Reshaping a nanobody against an MGMT family protein

The target is an MGMT family protein from Geoglobus ahangari, and the binder is a 112-residue nanobody. Every structure and binding outcome here is computed rather than measured.

Target sequence: MLERIIVKWDPSFVLEVEKGTVKRAYFGNEGDEIITTDFSKKLKKELRKYFKGTTTDFEWVNVEYPKSSERILKEVRKIPFGKTVTYGDLAKRLRTSPRAVGVALRMNRIPVIIPCHRVVAKRGLGGYSYGIEIKRKLLSLENP

Starting nanobody: EVQLVESGGGLVQAGGSLRLSCVASGITISSNAMAWYRQPPGNERDWVATIYKSLKIYADSVKGRFTVSRDNAKNTLYLQMNSLEPEDTATYYCWDVTNSIWGQGTLVTVSS

In silico complex, binder last:
């Protein structure tokens, strides 16, 4: 059963869930909300807290990773609410290159839950697949 | 070799209790997000509970009846199930959310 969670923000945040697993997330409206499981009900409640600026942990949320990026994206999930790391620092932790980190972040189909917005350049925000304005808003939300 | 092995399932009367265990080997689970899922006969797996650090969260259908916990010294995850109902009949799986690893499952049957 495919579920769709819509969390009000500017823009709205949408998640697609199947069998207790987040498959995809994005910003903007798409379709109708469909919530049929306790997993999705709880996830929506926690996301509403997050978008109000409350410190919220999503490490409990099961997600579908792109196979080639899974290792890097799992490390990204360890970056705490309100904290950031650089591409270079993350690359050193994983014994890989900043370019490989950048590629993996662009492959992230599940923003916020996998908090790629918390990975920044040494000077400035760096890029963000969902738009630099959204990245800035997420970082401000977490550290006003 | 990494394994999660569930145990403690069985046949129980409605209103009864069971304690499920999930023993991890090949990994340490003390800092991982760990979950219980269940699959009723003929249905899809559905989330039951998650524990991560001090966070314990539950599906509404089991809140107040089930308690998730862990014993880090024994590298073991638990699910205490009280006030069991026939609708709780399922194969119960532990899931290491952090490492994406399923256990093999343990069957719980609740009869009237």
């Amino acid at each position: 059963m495919l579920e769709r969670i819509i969390v009000k923000w500017d823009p709205s945040f949408v998640l697609e869930v199947e069998k207790g697993t987040v498959k995809r997330a994005y910003f903007g409206n798409e379709g109708d909300e469909i919530i049929t499981t306790d997993f999705s009900k709880k996830l929506k409640k926690e996301l509403r807290k997050y978008f109000k600026g409350t410190t919220t942990d999503f490490e409990w949320v099961n997600v579908e990773y792109p196979k080639s990026s899974e290792r890097i994206l799992k490390e990204v999930r360890k970056i705490p609410f309100g904290k950031t790391v650089t591409y270079g620092d993350l690359a050193k932790r994983l014994r890989t290159s900043p370019r490989a980190v950048g590629v993996a972040l662009r492959m992230n189909r599940i923003p916020v839950i996998i908090p790629c917005h918390r990975v920044v350049a040494k000077r400035g925000l760096g890029g963000y697949s969902y738009g630099i304005e959204i990245k800035r808003k997420l970082l401000s939300l977490e550290n006003p | 070799e990494v394994q999660l092995v569930e145990s403690g399932g069985g046949l129980v009367q409605a209103g009864g209790s069971l304690r499920l265990s999930c023993v991890a080997s090949g990994i340490t689970i003390s800092s991982n997000a760990m979950a219980w899922y269940r699959q009723p006969p003929g249905n899809e797996r559905d989330w039951v509970a998650t524990i991560y650090k001090s966070l314990k969260i539950y599906a509404d259908s089991v809140k107040g009846r089930f308690t998730v916990s862990r014993d880090n010294a024994k590298n073991t995850l638990y699910l205490q199930m009280n006030s069991l109902e026939p609708e709780d009949t399922a194969t119960y799986y532990c899931w290491d959310v952090t490492n994406s690893i399923w256990g093999q499952g343990t069957l719980v049957t609740v009869s009237s």

Residues are numbered sequentially along each chain, without an antibody scheme, and all substitutions are in the binder.

The starting nanobody meets the target with both its framework and its CDR loops. Framework Trp47 lies against target Phe39, Lys42 and Trp60. From CDR2, Thr50 and Ile57 also touch that target tryptophan, Tyr52 rests on target Asp57 and Glu59, and Ala59 sits against target Asp38. Binder Tyr37 hydrogen-bonds to the backbone of target Gly20, and binder Ser61 to target Asp38. In CDR3, Trp95 leans on target Asn62.

Step 1. With leucine in place of Ala33, one would expect weaker binding than the starting design offers. This CDR1 alanine only grazes target Glu59, and the leucine variant cannot be placed on the target with confidence. A larger, greasy side chain may fit poorly beside that carboxylate. The starting design remains the running best.

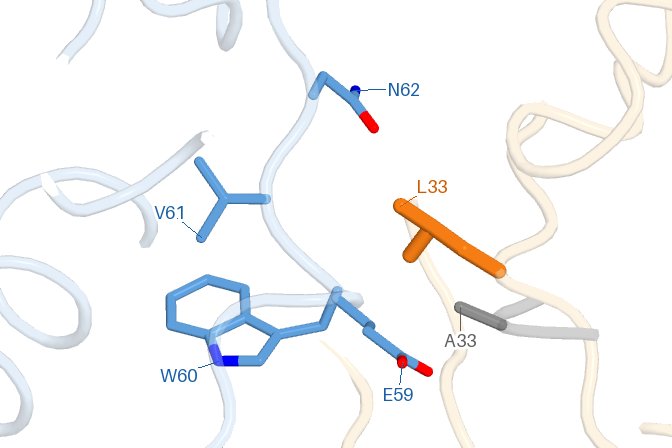
Leucine in place of Ala33 near target Glu59 and Trp60, with the old side chain gray, the new one orange and target residues blue. Here and below, any dashes link polar atoms that lie close in one sampled model; the discussion ignores those that don't recur across predictions.

Step 2. After taking aspartate in place of Thr98 and glutamate in place of Ser100, the nanobody is predicted to bind more weakly. Both original CDR3 residues brush target Lys74, and Ser100 also brushes target Glu70. Acids could pair with the lysine, but no reliable pose emerges, perhaps because the glutamate repels them. Neither is kept.

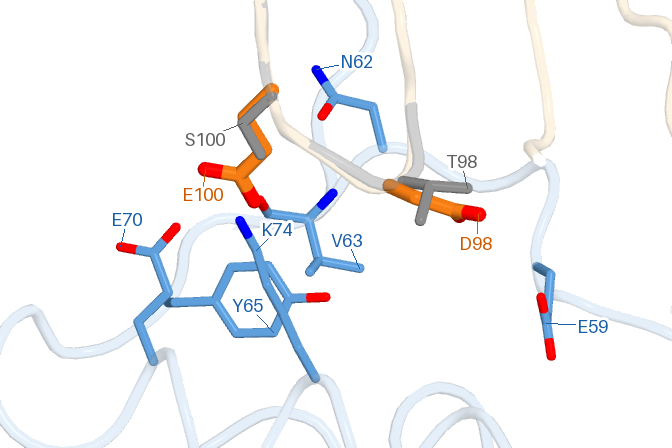
Aspartate in place of Thr98 and glutamate in place of Ser100, overlaid on the earlier pose near target Glu70 and Lys74.

Step 3. Glycine in place of both Leu55 and Ala59: a large predicted improvement. Binder position 55 has no lasting target contact before or after, while position 59 eases away from target Asp38. Elsewhere, binder Ala33 settles against target Glu59, binder Tyr37 against target Gly20, and binder Asp46 gains a hydrogen bond to the backbone of target Phe39. Trimming CDR2 may let the whole face seat more closely, though the two substitutions cannot be credited separately. Both enter the running best.

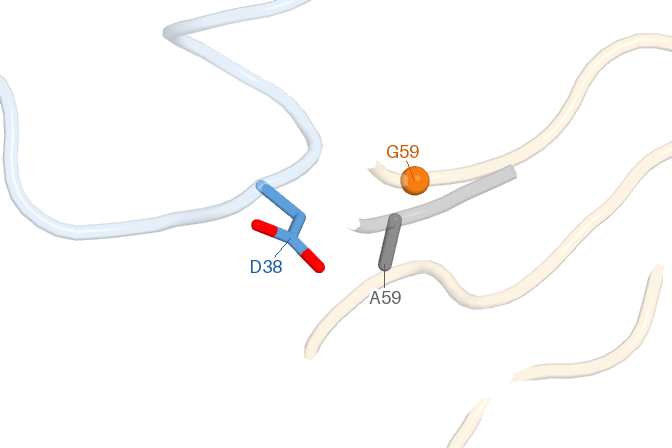
Glycine in place of Ala59, beside target Asp38.

Step 4. Proline in place of Ala33, with arginine in place of Ile57, is predicted to make a far worse binder. The alanine rests on target Glu59 and the isoleucine on target Lys42, Glu46 and Trp60, whereas the variant has no dependable pose. Proline may distort CDR1, or arginine may be a poor replacement for a hydrophobic contact next to a lysine. Both are dropped.

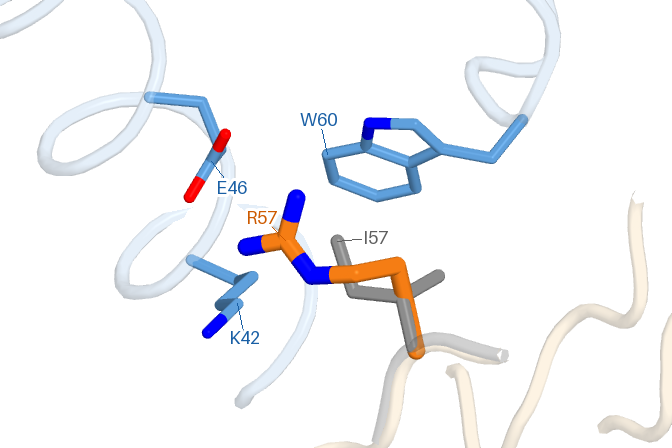
Arginine in place of Ile57, overlaid on the earlier pose near target Lys42, Glu46 and Trp60.

Step 5. The variant with aspartate in place of Gly59 and proline in place of Ser100 is modelled as a much weaker binder than the running best. Gly59 lightly touches target Asp38, and Ser100 now hydrogen-bonds to target Lys74. No trustworthy complex results, but plausible causes are one acid facing another and the loss of the serine hydroxyl. The pair is discarded.

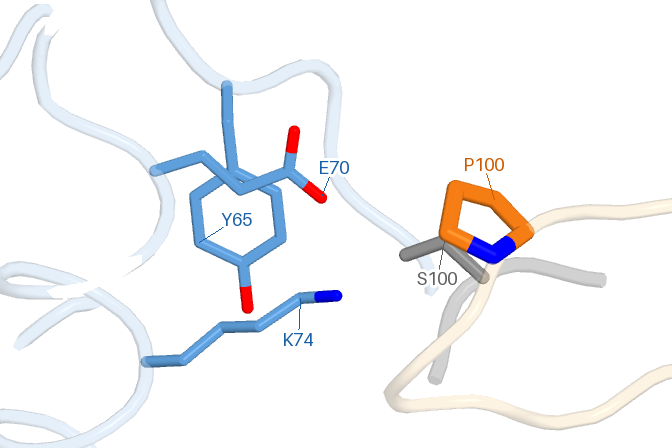
Proline in place of Ser100, overlaid on the earlier pose near target Tyr65, Glu70 and Lys74.

Step 6. Next come leucine in place of Tyr52 and asparagine in place of Tyr58, and predicted affinity falls sharply. Tyr52 spreads across target Asp57, Glu59 and Trp60, while Tyr58 just reaches target Lys42. The variant's placement is uncertain. Removing both rings may cost contact surface as well as support for CDR2, and the running best stays as it is.

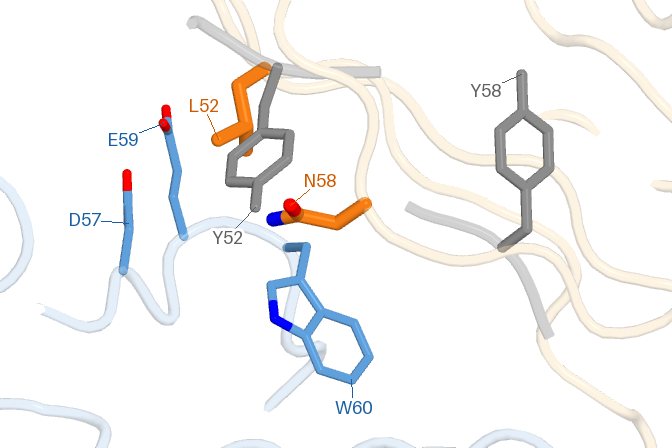
Leucine in place of Tyr52 and asparagine in place of Tyr58, overlaid on the earlier pose near target Asp57, Glu59 and Trp60.

Step 7. With tryptophan in place of both Tyr58 and Thr98, one would expect much weaker binding. Tyr58 skims target Lys42, and the backbone of Thr98 hydrogen-bonds to target Lys74. Either bulky ring could disturb its loop, although without a credible pose the contacts cannot say which. Neither is carried forward.

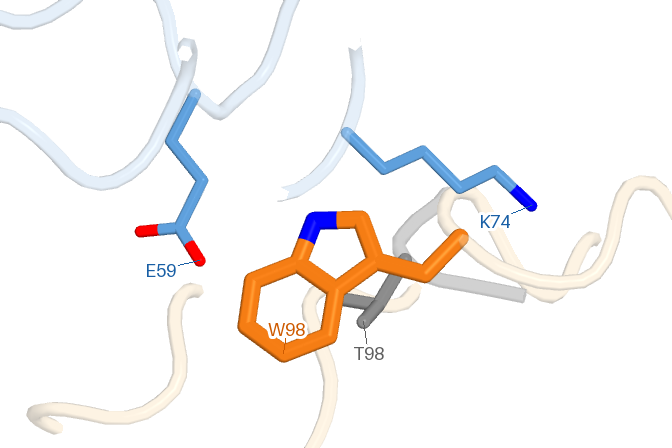
Tryptophan in place of Thr98, overlaid on the earlier pose near target Glu59 and Lys74.

Step 8. Given leucine in place of Ala33 and aspartate in place of Tyr52, the nanobody is predicted to bind far more weakly. Both original residues lie against target Glu59, and the tyrosine also covers target Asp57 and Trp60. No clear pose emerges. The leucine was already unfavorable alone, and the aspartate probably adds repulsion at an acidic patch. Both are set aside.

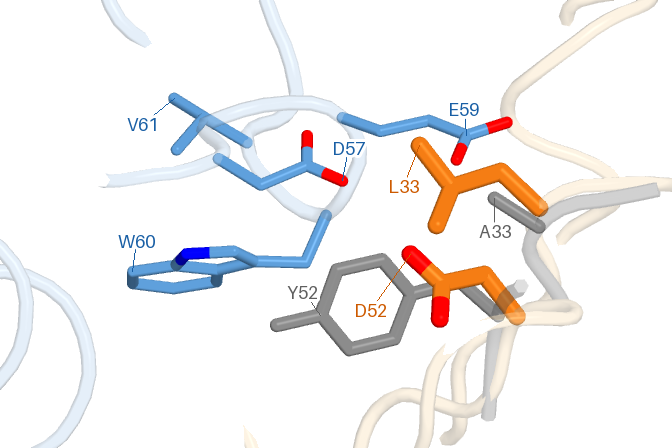
Leucine in place of Ala33 and aspartate in place of Tyr52, overlaid on the earlier pose near target Asp57, Glu59 and Trp60.

Step 9. Lysine in place of Tyr52: a predicted improvement. The ring's broad contact with target Asp57, Glu59 and Trp60 gives way to a salt bridge with that aspartate. Binder Ser54 and Trp95 lose their hydrogen bonds to target Asp57 and Asn62, respectively, and binder Ile57 parts from target Glu46. A positive charge facing this acidic patch seems to outweigh those losses. Lys52 joins the glycines in the running best.

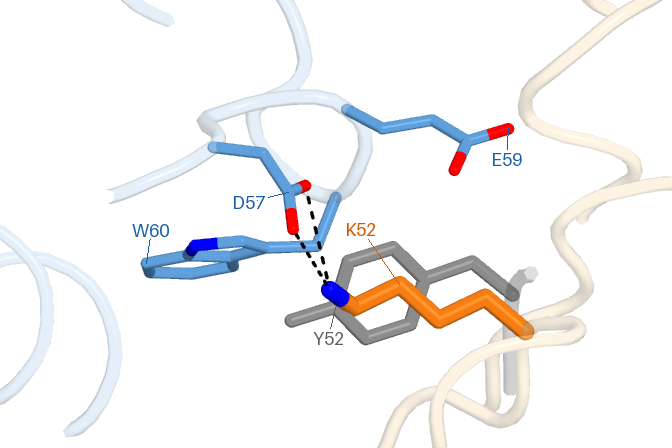
Lysine in place of Tyr52, with target Asp57, Glu59 and Trp60.

Step 10. Glutamine in place of Tyr58, with valine in place of Gly59, is expected to make a far worse binder. The original residues make only glancing contact with target Lys42 and Asp38, respectively, and the variant finds no convincing position. Branched valine may crowd the aspartate, or the tyrosine may matter for the shape of CDR2. Neither substitution stays.

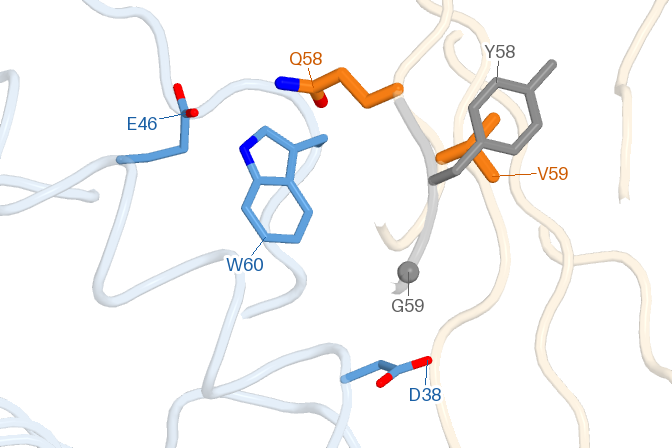
Glutamine in place of Tyr58 and valine in place of Gly59, overlaid on the earlier pose near target Asp38, Glu46 and Trp60.

Step 11. The variant with isoleucine in place of Val97 is modelled as a much weaker binder than the running best. The valine, in CDR3, only brushes target Glu59 and Trp60, yet one extra carbon leaves the complex without a reliable pose. Such light contacts do not explain the drop, though space may be tight in the loop as it stands. The running best is unchanged.

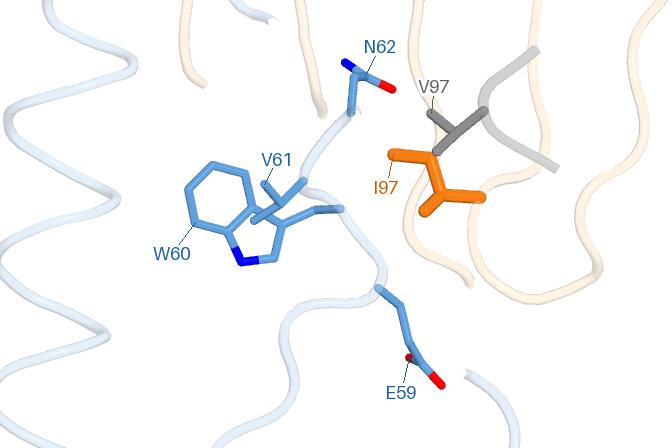
Isoleucine in place of Val97, with target Glu59, Trp60, Val61 and Asn62.

Step 12. Threonine goes in place of Ser31, and predicted affinity stays about the same. Neither side chain makes lasting contact with the target, so this conservative CDR1 substitution presumably has little to act on. The running best keeps its serine.

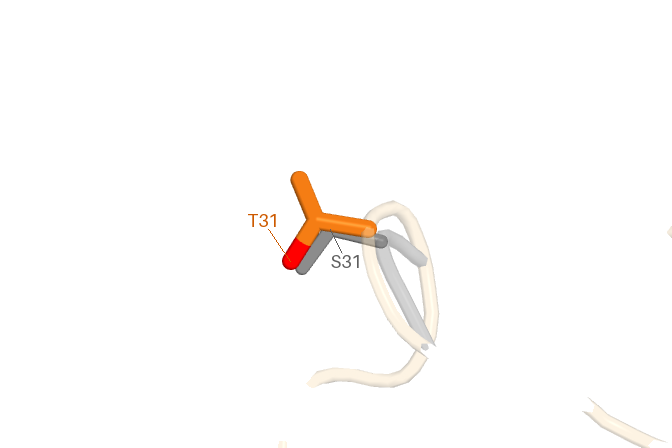
Threonine in place of Ser31, with no target residue close enough to draw.

Step 13. With serine in place of Trp95 and isoleucine in place of Val97, one would expect tighter binding. Binder position 95 gives up its contact with target Asn62, and Ile97 takes it over, where the valine had only grazed target Glu59 and Trp60. Binder Arg45 gains a hydrogen bond to the backbone of target Lys19, and binder Lys52 now also lies against target Glu59. The same isoleucine fared badly in step 11, so removing the nearby tryptophan plausibly makes room for it. Serine alone is untested, and both are carried forward.

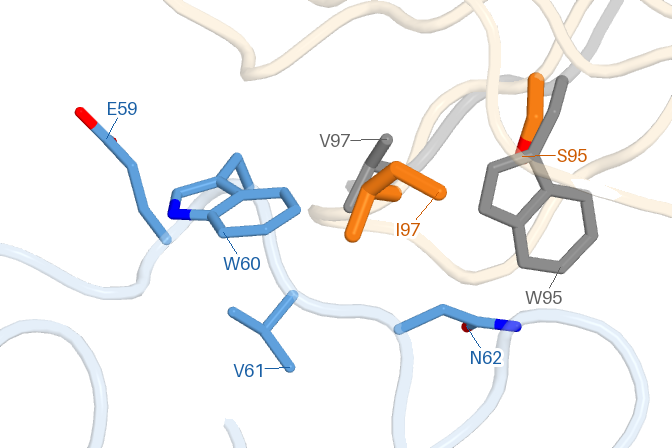
Serine in place of Trp95 and isoleucine in place of Val97, with target Glu59, Trp60 and Asn62.

Step 14. After taking asparagine in place of Gly59, the nanobody is predicted to bind far more weakly. The asparagine presses against target Asp38, which glycine hardly touched. Meanwhile, binder Arg45 loses its hydrogen bond to target Lys19, and binder Lys52 leaves target Glu59. A like-charge encounter between binder Glu44 and target Glu18 also disappears, evidently without compensating. The added bulk seems to shift the whole interface, and glycine stays.

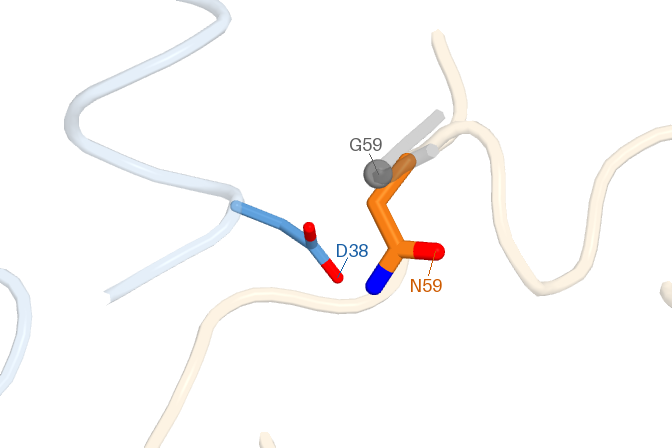
Asparagine in place of Gly59, beside target Asp38.

Step 15. Phenylalanine in place of Thr50 and glutamate in place of Tyr58: a large predicted impairment. Phe50 keeps the contact with target Trp60 and adds target Glu59, while Glu58 loses the tyrosine's slight touch on target Lys42. Binder Asp46 comes against target Asp38, and the backbone of binder Lys53 hydrogen-bonds to target Glu59. However, binder Glu44 leaves target Glu18 and Lys19, and binder Arg45 trades its hydrogen bond with that lysine for simple contact. The nanobody may be tilting into a poorer fit. Neither substitution is kept.

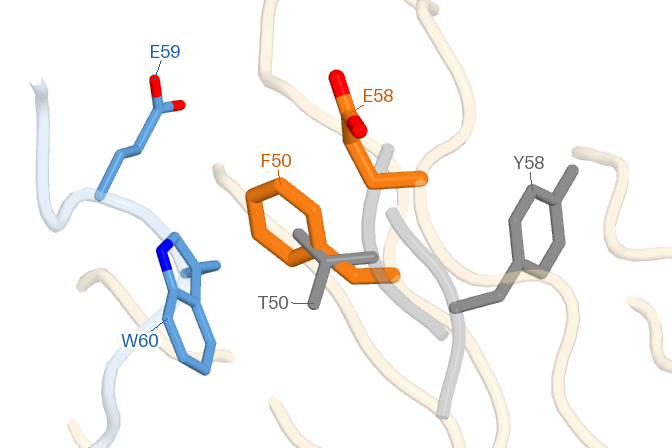
Phenylalanine in place of Thr50 and glutamate in place of Tyr58, with target Glu59 and Trp60.

Step 16. Histidine in place of Lys52, with tyrosine in place of Gly59, is predicted to make a far worse binder. Lys52 pairs with target Asp57 and rests on target Glu59, while Gly59 skims target Asp38. The variant has no dependable pose. Histidine, shorter and mostly neutral, probably cannot sustain the salt bridge, and tyrosine may not fit the glycine's space. Both are dropped.

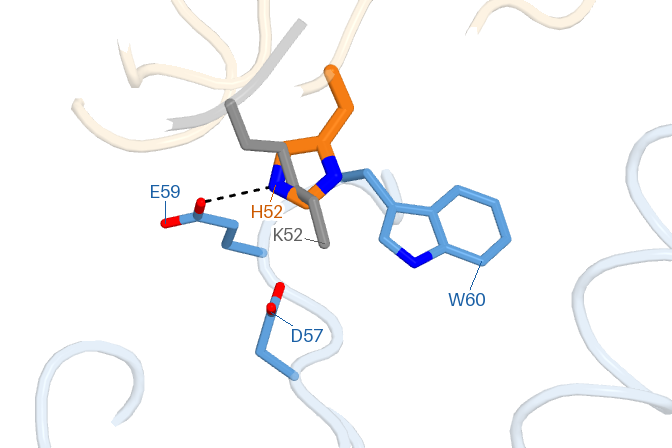
Histidine in place of Lys52, with target Asp57, Glu59 and Trp60.

Step 17. The variant with tyrosine in place of Ser54 and valine in place of Asn99 is modelled as a much weaker binder than the running best. Ser54 grazes target Asp57 and Glu59, and the backbone of Asn99 hydrogen-bonds to target Lys74. With no trustworthy complex, one can only suggest that the ring crowds the acidic patch or that valine reshapes CDR3. The pair is discarded.

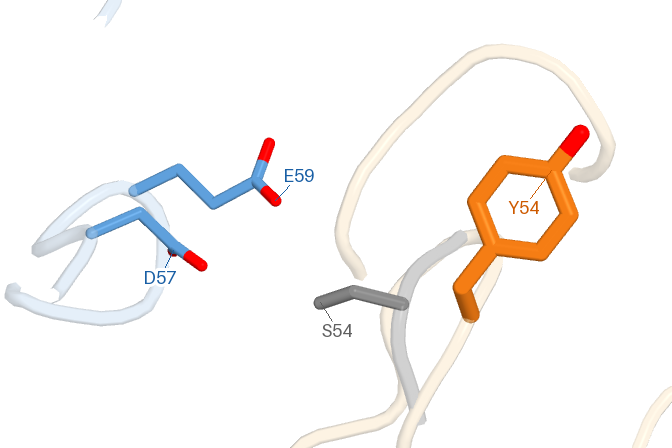
Tyrosine in place of Ser54, overlaid on the earlier pose near target Asp57 and Glu59.

Step 18. Histidine goes in place of Gly59 and leucine in place of Ile97, and predicted affinity drops steeply. The glycine lightly touches target Asp38 and the isoleucine sits against target Asn62, but the variant cannot be placed reliably. Bulk at binder position 59 is again a suspect, although leucine's different branching could contribute. Neither is kept.

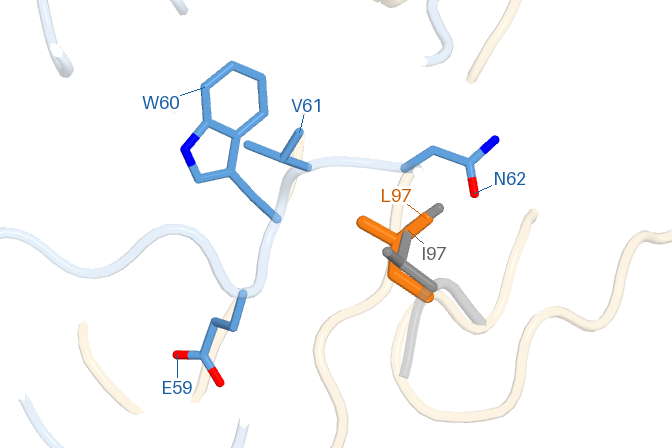
Leucine in place of Ile97, overlaid on the earlier pose near target Glu59, Trp60 and Asn62.

The best design overall comes from step 13. It carries Lys52, Gly55, Gly59, Ser95 and Ile97, has a confidently modelled interface, and is predicted to bind far better than the start.

Final nanobody: EVQLVESGGGLVQAGGSLRLSCVASGITISSNAMAWYRQPPGNERDWVATIKKSGKIYGDSVKGRFTVSRDNAKNTLYLQMNSLEPEDTATYYCSDITNSIWGQGTLVTVSS

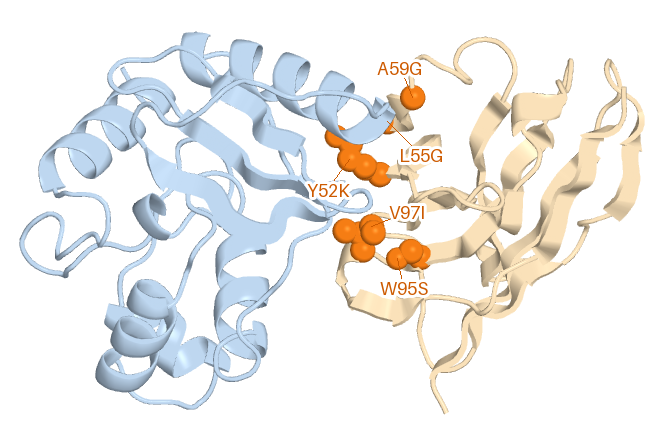
The whole final complex, with the target pale blue, the binder pale orange and side chains that differ from the start as orange spheres.

The predictions favor a binder that covers target Trp60 and surrounds it with polar contacts. Aromatic Trp47, compact Thr50 and hydrophobic Ile57 supply the cover. In the framework, Tyr37, Glu44 and Arg45 hydrogen-bond to target Met1 and the stretch from target Lys19 to Thr21. Binder Asp46, Asp60 and Ser61 hold target Asp38, with Asp60 also forming a salt bridge to target Lys45. In CDR3, Asn99 and Ser100 hydrogen-bond to target Lys74. The framework residues were never varied, so their importance is inferred from the structure alone.

The clearest predicted preferences are for a positively charged lysine at binder position 52, facing target Asp57 and Glu59, and for glycine at binder position 59, beside target Asp38. Isoleucine at binder position 97 suits target Asn62 when position 95 is a small serine, but is disfavored alongside tryptophan.

The predictions argue against larger side chains at binder positions 33 and 59. More tentatively, since these came only in paired substitutions, they disfavor replacing binder Tyr58, adding acids near the target's carboxylates, and putting prolines or new aromatic rings into the contacting loops. On this surface, letting the whole binding face settle appears to matter more than enlarging any one contact.